Designing a minibinder against peptide deformylase

The target is peptide deformylase from Rhodobacterales.

Target sequence: MSILEIVRWPDPRLAETCAPIEEITPEIEQLAADMLETMYAAPGRGLAGPQVGAMLRIFVMDAGWKDDKPDPLVCINPMFQEIGEERVTNTEGCLSIPGISTDISRPTQVQMVWTGVNGGRYVQSFEGAAALIAQHEMDHLDGVVTFDHLDAKTRAAKIAEFEAQ

Starting binder sequence: GYLTEEQLKYLLARAYRIADRAKVPNANEKIREFTKKVKEFVASRGPNGRITLEEFRKIFLEYFSEELWERLKKALELHNKINQ

Modelled complex:
Amino acid sequence: MSILEIVRWPDPRLAETCAPIEEITPEIEQLAADMLETMYAAPGRGLAGPQVGAMLRIFVMDAGWKDDKPDPLVCINPMFQEIGEERVTNTEGCLSIPGISTDISRPTQVQMVWTGVNGGRYVQSFEGAAALIAQHEMDHLDGVVTFDHLDAKTRAAKIAEFEAQ
Amino acid sequence: GYLTEEQLKYLLARAYRIADRAKVPNANEKIREFTKKVKEFVASRGPNGRITLEEFRKIFLEYFSEELWERLKKALELHNKINQ
Repeated sequence: MSILEIVRWPDPRLAETCAPIEEITPEIEQLAADMLETMYAAPGRGLAGPQVGAMLRIFVMDAGWKDDKPDPLVCINPMFQEIGEERVTNTEGCLSIPGISTDISRPTQVQMVWTGVNGGRYVQSFEGAAALIAQHEMDHLDGVVTFDHLDAKTRAAKIAEFEAQ
Repeated sequence: GYLTEEQLKYLLARAYRIADRAKVPNANEKIREFTKKVKEFVASRGPNGRITLEEFRKIFLEYFSEELWERLKKALELHNKINQ
């Protein structure tokens, strides 16, 4: 297992749509393992393929590990099938934009479908922190970062804050 | 042809995310009204009602731009490739 380099905004790879994974090869299995190790080492609760330079539709997450309740997920070719109507505004950080906190409104519940590293197909409803993390990581697969959720004035202020660091 | 139930669920969830992120004015209201209209259209065709991609597109364009449609169409193409 290797600690991968985390891609930093404004790297253009963070703004690109990732390609589907057509086959789970040993290289994909290794990538998933390396992404989990990288996520834990950072530390983070989620990490998407483009954040480690892999332009593929894969992300990893573990919503509970910092609370001594580890439950690692590797999500290959994930998609949402349902999105709940209730929303919450939470402060989000991003490993690719260190030191910046962004207030983002998101649905509190999503139903996600994905392929696991074993090739199995999974369907699960996520709530609370896990739902927010899954949506954050899904955004990365679509070339969306936290700045993209902001109006123009707030975005400019957050970018200025980041660049002043 | 007609969208499968799975394709329709995907399209509705993806349209939500695309429109929400694009900061469309009144996005949440438009998403709710769009979703309601699609479901009413399907229901108007009976208990086994279905909707074609072109019919879905026509309803979508009543609420959102052609640019957002192209993003959604590309997303569906990726979705279909994954689920083949």

Every structure and outcome described here is a computed prediction, and none has been measured.

1. What happens when the starting binder takes R14K and Y16P in helix 1, K23I in the following loop and I82K in helix 4? Result: The variant is expected to be a much weaker binder. The original residues touch target D142, I83, H149 and P20, respectively, but the variant has no reliable placement on the target. Proline tends to break helices, which makes Y16P a suspect, though the four changes cannot be separated.

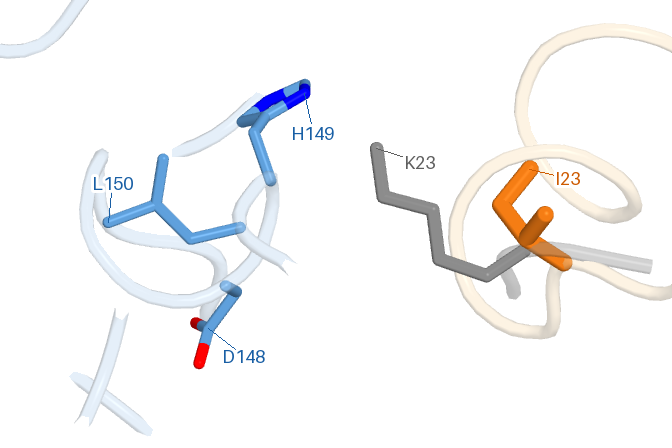
Binder change K23I beside target D148, H149 and L150, with the old side chain gray, the new one orange and target residues blue. Each close-up shows one of several predicted models, with close polar atoms joined by dashes; the description keeps to bonds found in a majority of the models.

2. How does A13L, in binder helix 1, fare? Result: A much weaker binder is expected. The parent's alanine sits against target F80, Q81 and I83, and with leucine the binder's position becomes uncertain. The spot probably has room for little more than a methyl group.

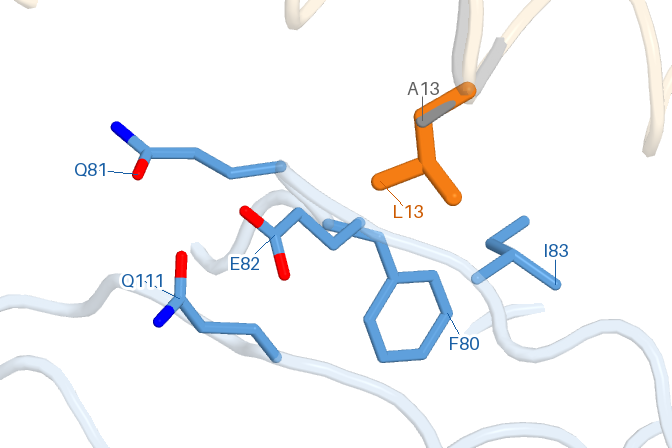
Binder change A13L with target F80, Q81 and I83.

3. What does R17H do in the same helix? Result: Predicted binding is far weaker. Binder R17 lies along target F80, I83 and M138 and forms a salt bridge with D139, whereas the variant yields no dependable complex. Histidine, shorter and mostly uncharged, likely cannot supply both the packing and the charge pairing.

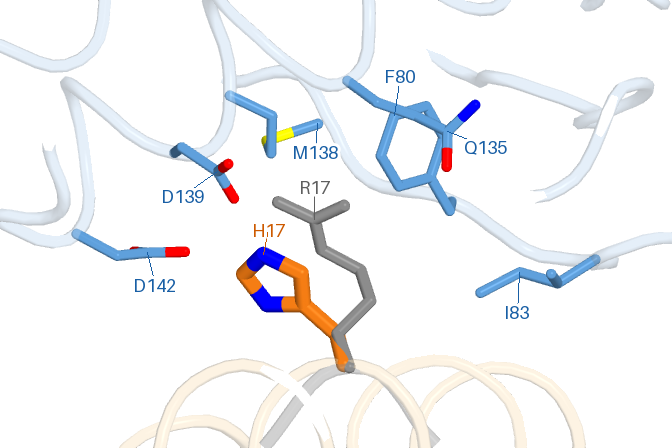
Binder change R17H with target F80, I83, M138 and D139.

4. What follows from K9T, R14Q and D20E in binder helix 1, plus K81R in helix 4? Result: This combination is expected to bind much more weakly. In the parent, R14 and D20 pair with target D142 and R87, K9 grazes target Q81, and K81 has no lasting contact. Glutamine cannot keep the salt bridge to D142, which may contribute, but the variant cannot be placed well enough to tell.

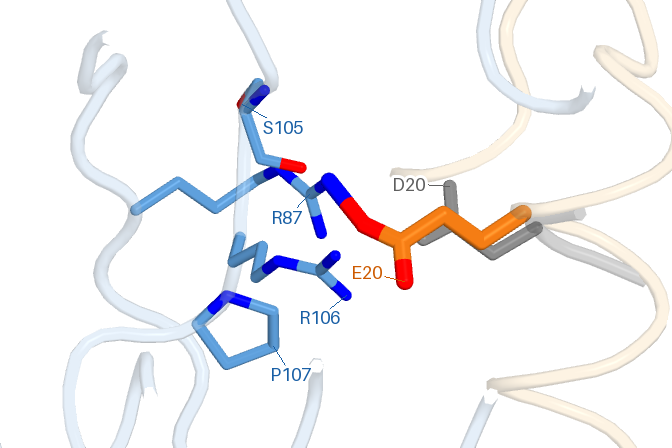
Binder change D20E with target R87 and P107.

5. How does the binder respond to K9F alone? Result: It is expected to become a much weaker binder. The parent's lysine only brushes target Q81, yet phenylalanine leaves the binder without a clear docking position. So light a contact does not explain so large a loss.

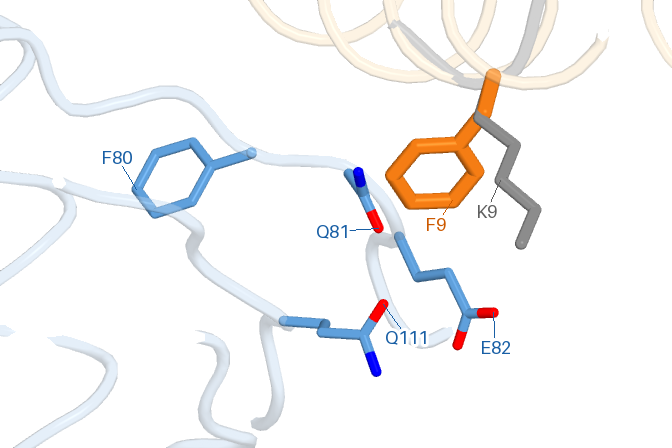
Binder change K9F with target F80, Q81 and E82.

6. What is the effect of Y16R, in binder helix 1? Result: The variant is expected to be a much stronger binder, and it becomes the parent. Tyrosine rests on target I83 and P107 and hydrogen bonds to R87. Arginine keeps the I83 contact and bonds to the backbone of target G84, while binder K23 trades a backbone bond to target H149 for one to L150. The flexible arginine's reach to the backbone may outweigh its nearness to the positive charge of target R87.

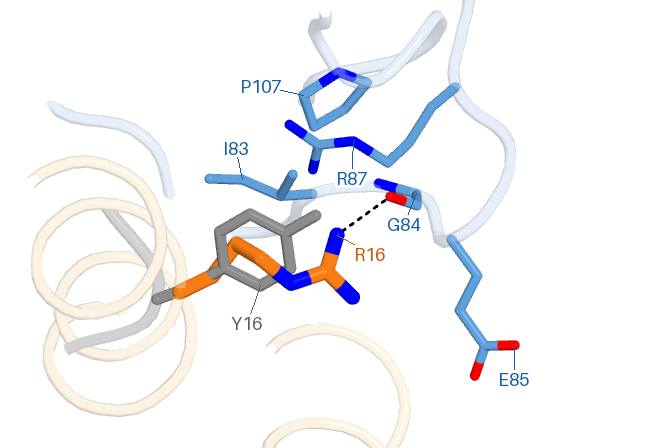
Binder change Y16R with target I83, G84, R87 and P107.

7. What comes of combining E6A, R16S, K23R and I82T in the binder? Result: Much weaker binding is predicted. The parent's R16 bonds to the target backbone at G84 and its K23 does so at D148 and L150. Its I82 covers target P20, N77 and M79, and E6 makes only faint contact. Serine is probably too short to replace R16, but with four changes and no trustworthy complex, the cause stays open.

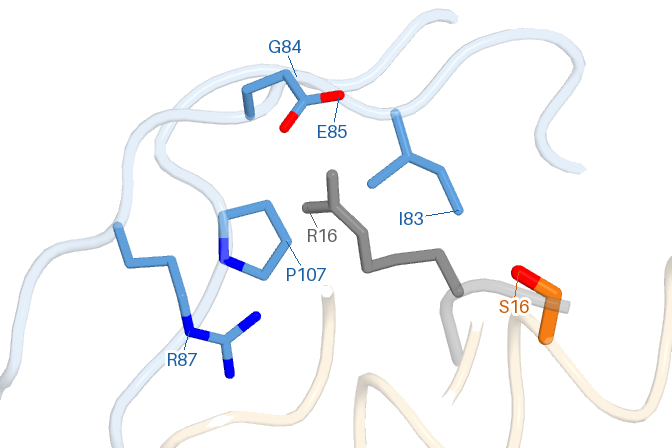
Binder change R16S with target I83, G84 and R87.

8. How does I82V, in binder helix 4, compare with the parent? Result: It is expected to be a weaker binder. Isoleucine touches target P20, N77 and M79, while valine keeps P20 and N77 but loses M79. Isoleucine's extra carbon appears to help span this patch.

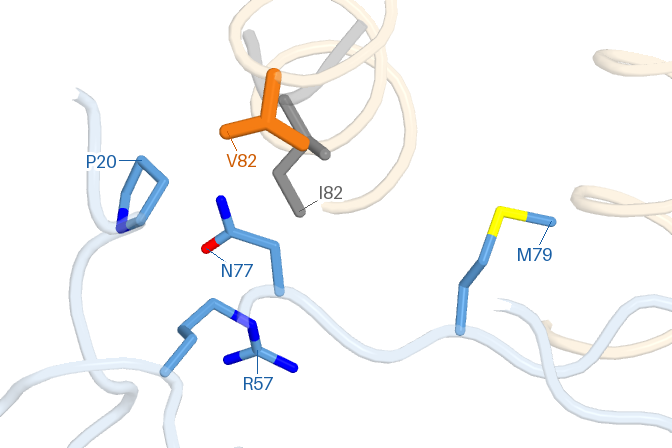
Binder change I82V with target P20, N77 and M79.

9. What does K9Y do in binder helix 1? Result: The expectation is a much weaker binder. In this parent K9 leans on target Q81, and the tyrosine variant finds no convincing fit. Together with K9F, this suggests that an aromatic ring suits the position poorly, with or without a hydroxyl.

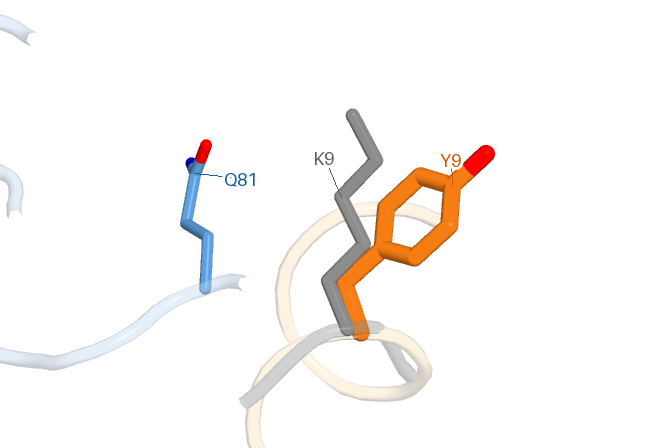
Binder change K9Y with target Q81.

10. What happens with R14L, R16Y, R17A and R21I, all in binder helix 1? Result: Binding is expected to be far weaker. The changes remove the arginines that pair with target D142 and D139, bond to G84 and touch V144, and no reliable arrangement emerges. The earlier single changes at binder positions 16 and 17 make those two plausible causes, but the result does not judge each change separately.

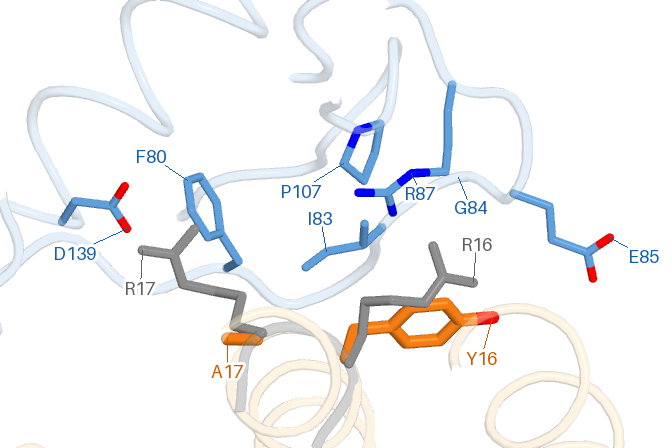
Binder changes R16Y and R17A with target F80, I83, G84, R87 and D139.

11. What does R21I do on its own, late in binder helix 1? Result: A stronger binder is expected, and the change is carried forward. Arginine contacts target V144, while isoleucine contacts both V144 and H149, suggesting that this spot suits a compact hydrophobic side chain. Elsewhere, binder R17 gains a salt bridge to target D142, and binder R16 and N83 lose their hydrogen bonds to target G84 and R121. The previous variant also contains R21I, so a poor combination can hide a useful change.

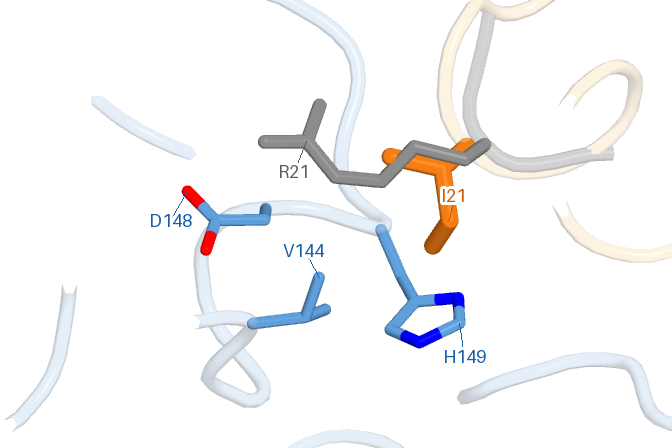
Binder change R21I with target V144, D148 and H149.

12. How do A13G, R17M, D20E and I21L fare together in binder helix 1? Result: They are expected to make a much weaker binder. Methionine cannot reproduce the salt bridges from binder R17 to target D139 and D142. Glycine removes the methyl that meets target F80 and I83, and may loosen the helix. Either could matter, as could the subtler changes facing target R87 and V144, but the variant's contacts are too uncertain to read.

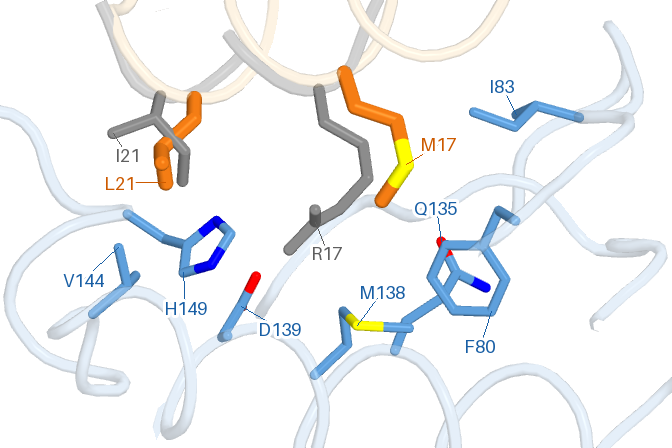
Binder changes R17M and I21L with target F80, M138, D139, V144 and H149.

13. What if the binder takes E6I and D20Y in helix 1, K23V in the loop and R32H in helix 2? Result: The variant is expected to be a much weaker binder. Salt bridges from binder E6, D20 and R32 to target R121, R87 and E85, respectively, all disappear, as do the bonds from binder K23 to the backbone of target D148 and L150. Binder Y20 does lie against target R87 and P107, and binder R16 now pairs with E85. These gains apparently cannot make up for the lost polar contacts.

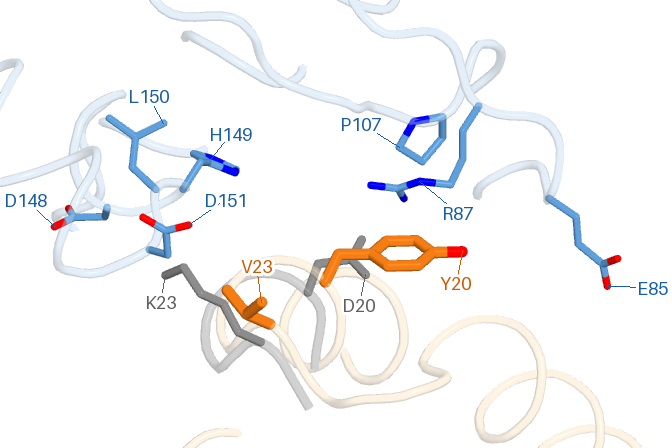
Binder changes K23V and D20Y with target R87, P107, D148 and L150.

14. What is the effect of K9N, in binder helix 1? Result: Predicted binding is weaker. Asparagine settles against target Q81, which this parent's lysine only skims, and binder R16 regains its bond to target G84. However, binder E6 loses its links to target Q81 and R121, and binder I82 loses target M79. The cost may therefore be indirect.

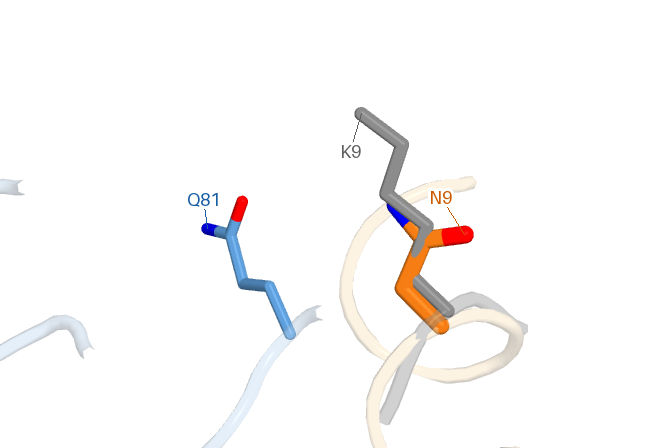
Binder change K9N with target Q81.

15. What follows from Y10F and R14K in binder helix 1, with F34L and A43K in helix 2? Result: This variant is expected to be a stronger binder and becomes the parent. Binder F10 keeps the contact with target M79, and K14 keeps the salt bridge to target D142, though near the like charge of target R57. Binder positions 34 and 43 have no lasting target contact before or after. Binder R16 regains its bond to target G84, while the links from binder E6, R17 and N28 to target Q81, D142 and R87 lapse. These contacts do not clearly explain the gain, and no single change can take the credit.

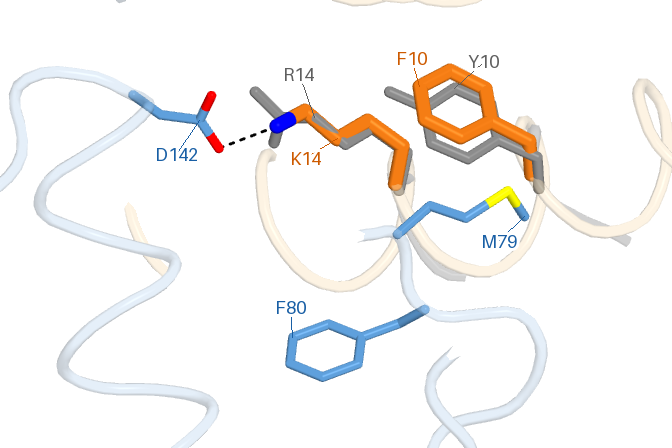
Binder changes Y10F and R14K with target M79, F80 and D142.

16. How does the binder respond to D20I, K23V, R32N and K81Y? Result: A far weaker binder is expected. The parent's D20 and R32 pair with target R87 and E85, its K23 bonds to the backbone of target D148, and its K81 grazes target P20. The variant has no well-defined position on the target. As in variant 13, losing the charged side chains at binder positions 20, 23 and 32 together is a plausible cause.

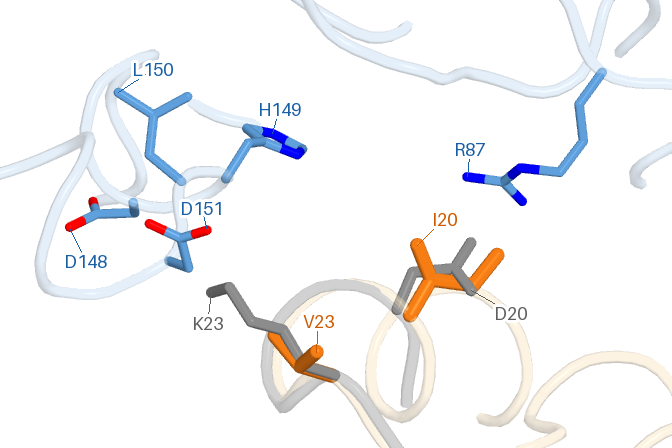
Binder changes K23V and D20I with target R87, D148 and L150.

17. What does N28E do in binder helix 2? Result: Expected binding is essentially unchanged, so the parent stays. Asparagine lightly touches target E85 and R87, and glutamate only brushes E85, while binder R16 adds a bond to the backbone of target I83. Position 28 seems too peripheral for the added charge to matter much.

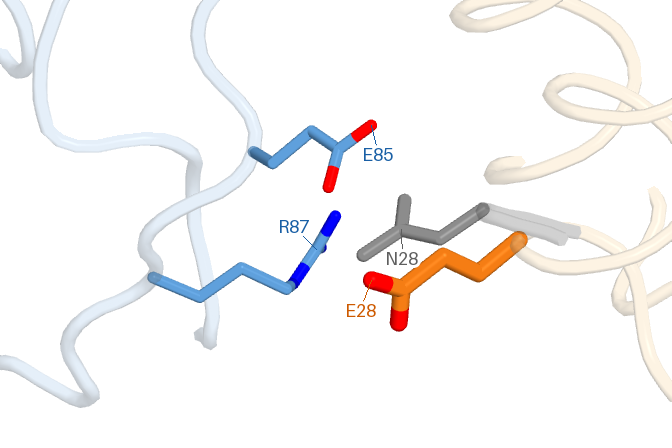
Binder change N28E with target E85 and R87.

The best design is variant 15, which carries Y10F, R14K, Y16R, R21I, F34L and A43K. It is expected to be a much stronger binder than the starting design, and its interface is predicted with confidence.

Final binder sequence: GYLTEEQLKFLLAKARRIADIAKVPNANEKIRELTKKVKEFVKSRGPNGRITLEEFRKIFLEYFSEELWERLKKALELHNKINQ

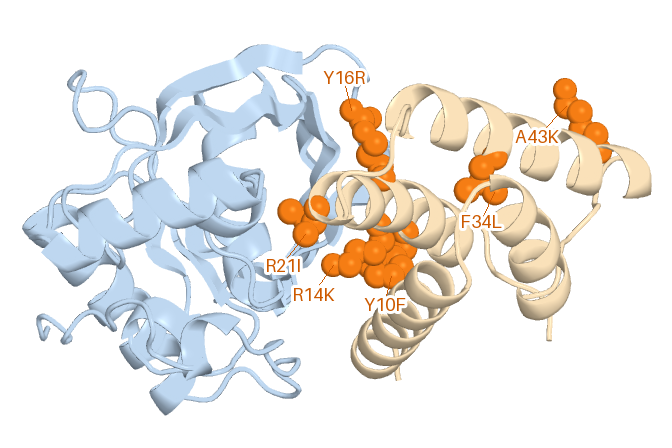
The whole final complex, with the target pale blue, the binder pale orange and the side chains that differ from the start as orange spheres.

The predictions favor a binder whose helix 1 covers target M79, F80 and I83 and pairs with the charges around them. Single changes give the clearest support for a small alanine at binder position 13, arginine at 16 to reach the target backbone near G84, and arginine at 17 to combine packing with a salt bridge to target D139. They also favor isoleucine at 21, by target V144 and H149, and at 82 in helix 4, by target P20 and N77. Lysine is preferred at 9, for reasons the contacts leave unclear.

Evidence from combined changes is less direct. It favors keeping binder E6 and D20 opposite target R121 and R87, positive residues at 14 and 32 opposite target D142 and E85, and K23 for the target backbone near D148. Either phenylalanine or tyrosine at binder position 10 can cover target M79.

The predictions argue against leucine's bulk at binder position 13, aromatic rings or asparagine at 9, and shorter side chains at 17 or 82. They also disfavor stripping out several salt bridges at once, and a proline within helix 1 is probably best avoided.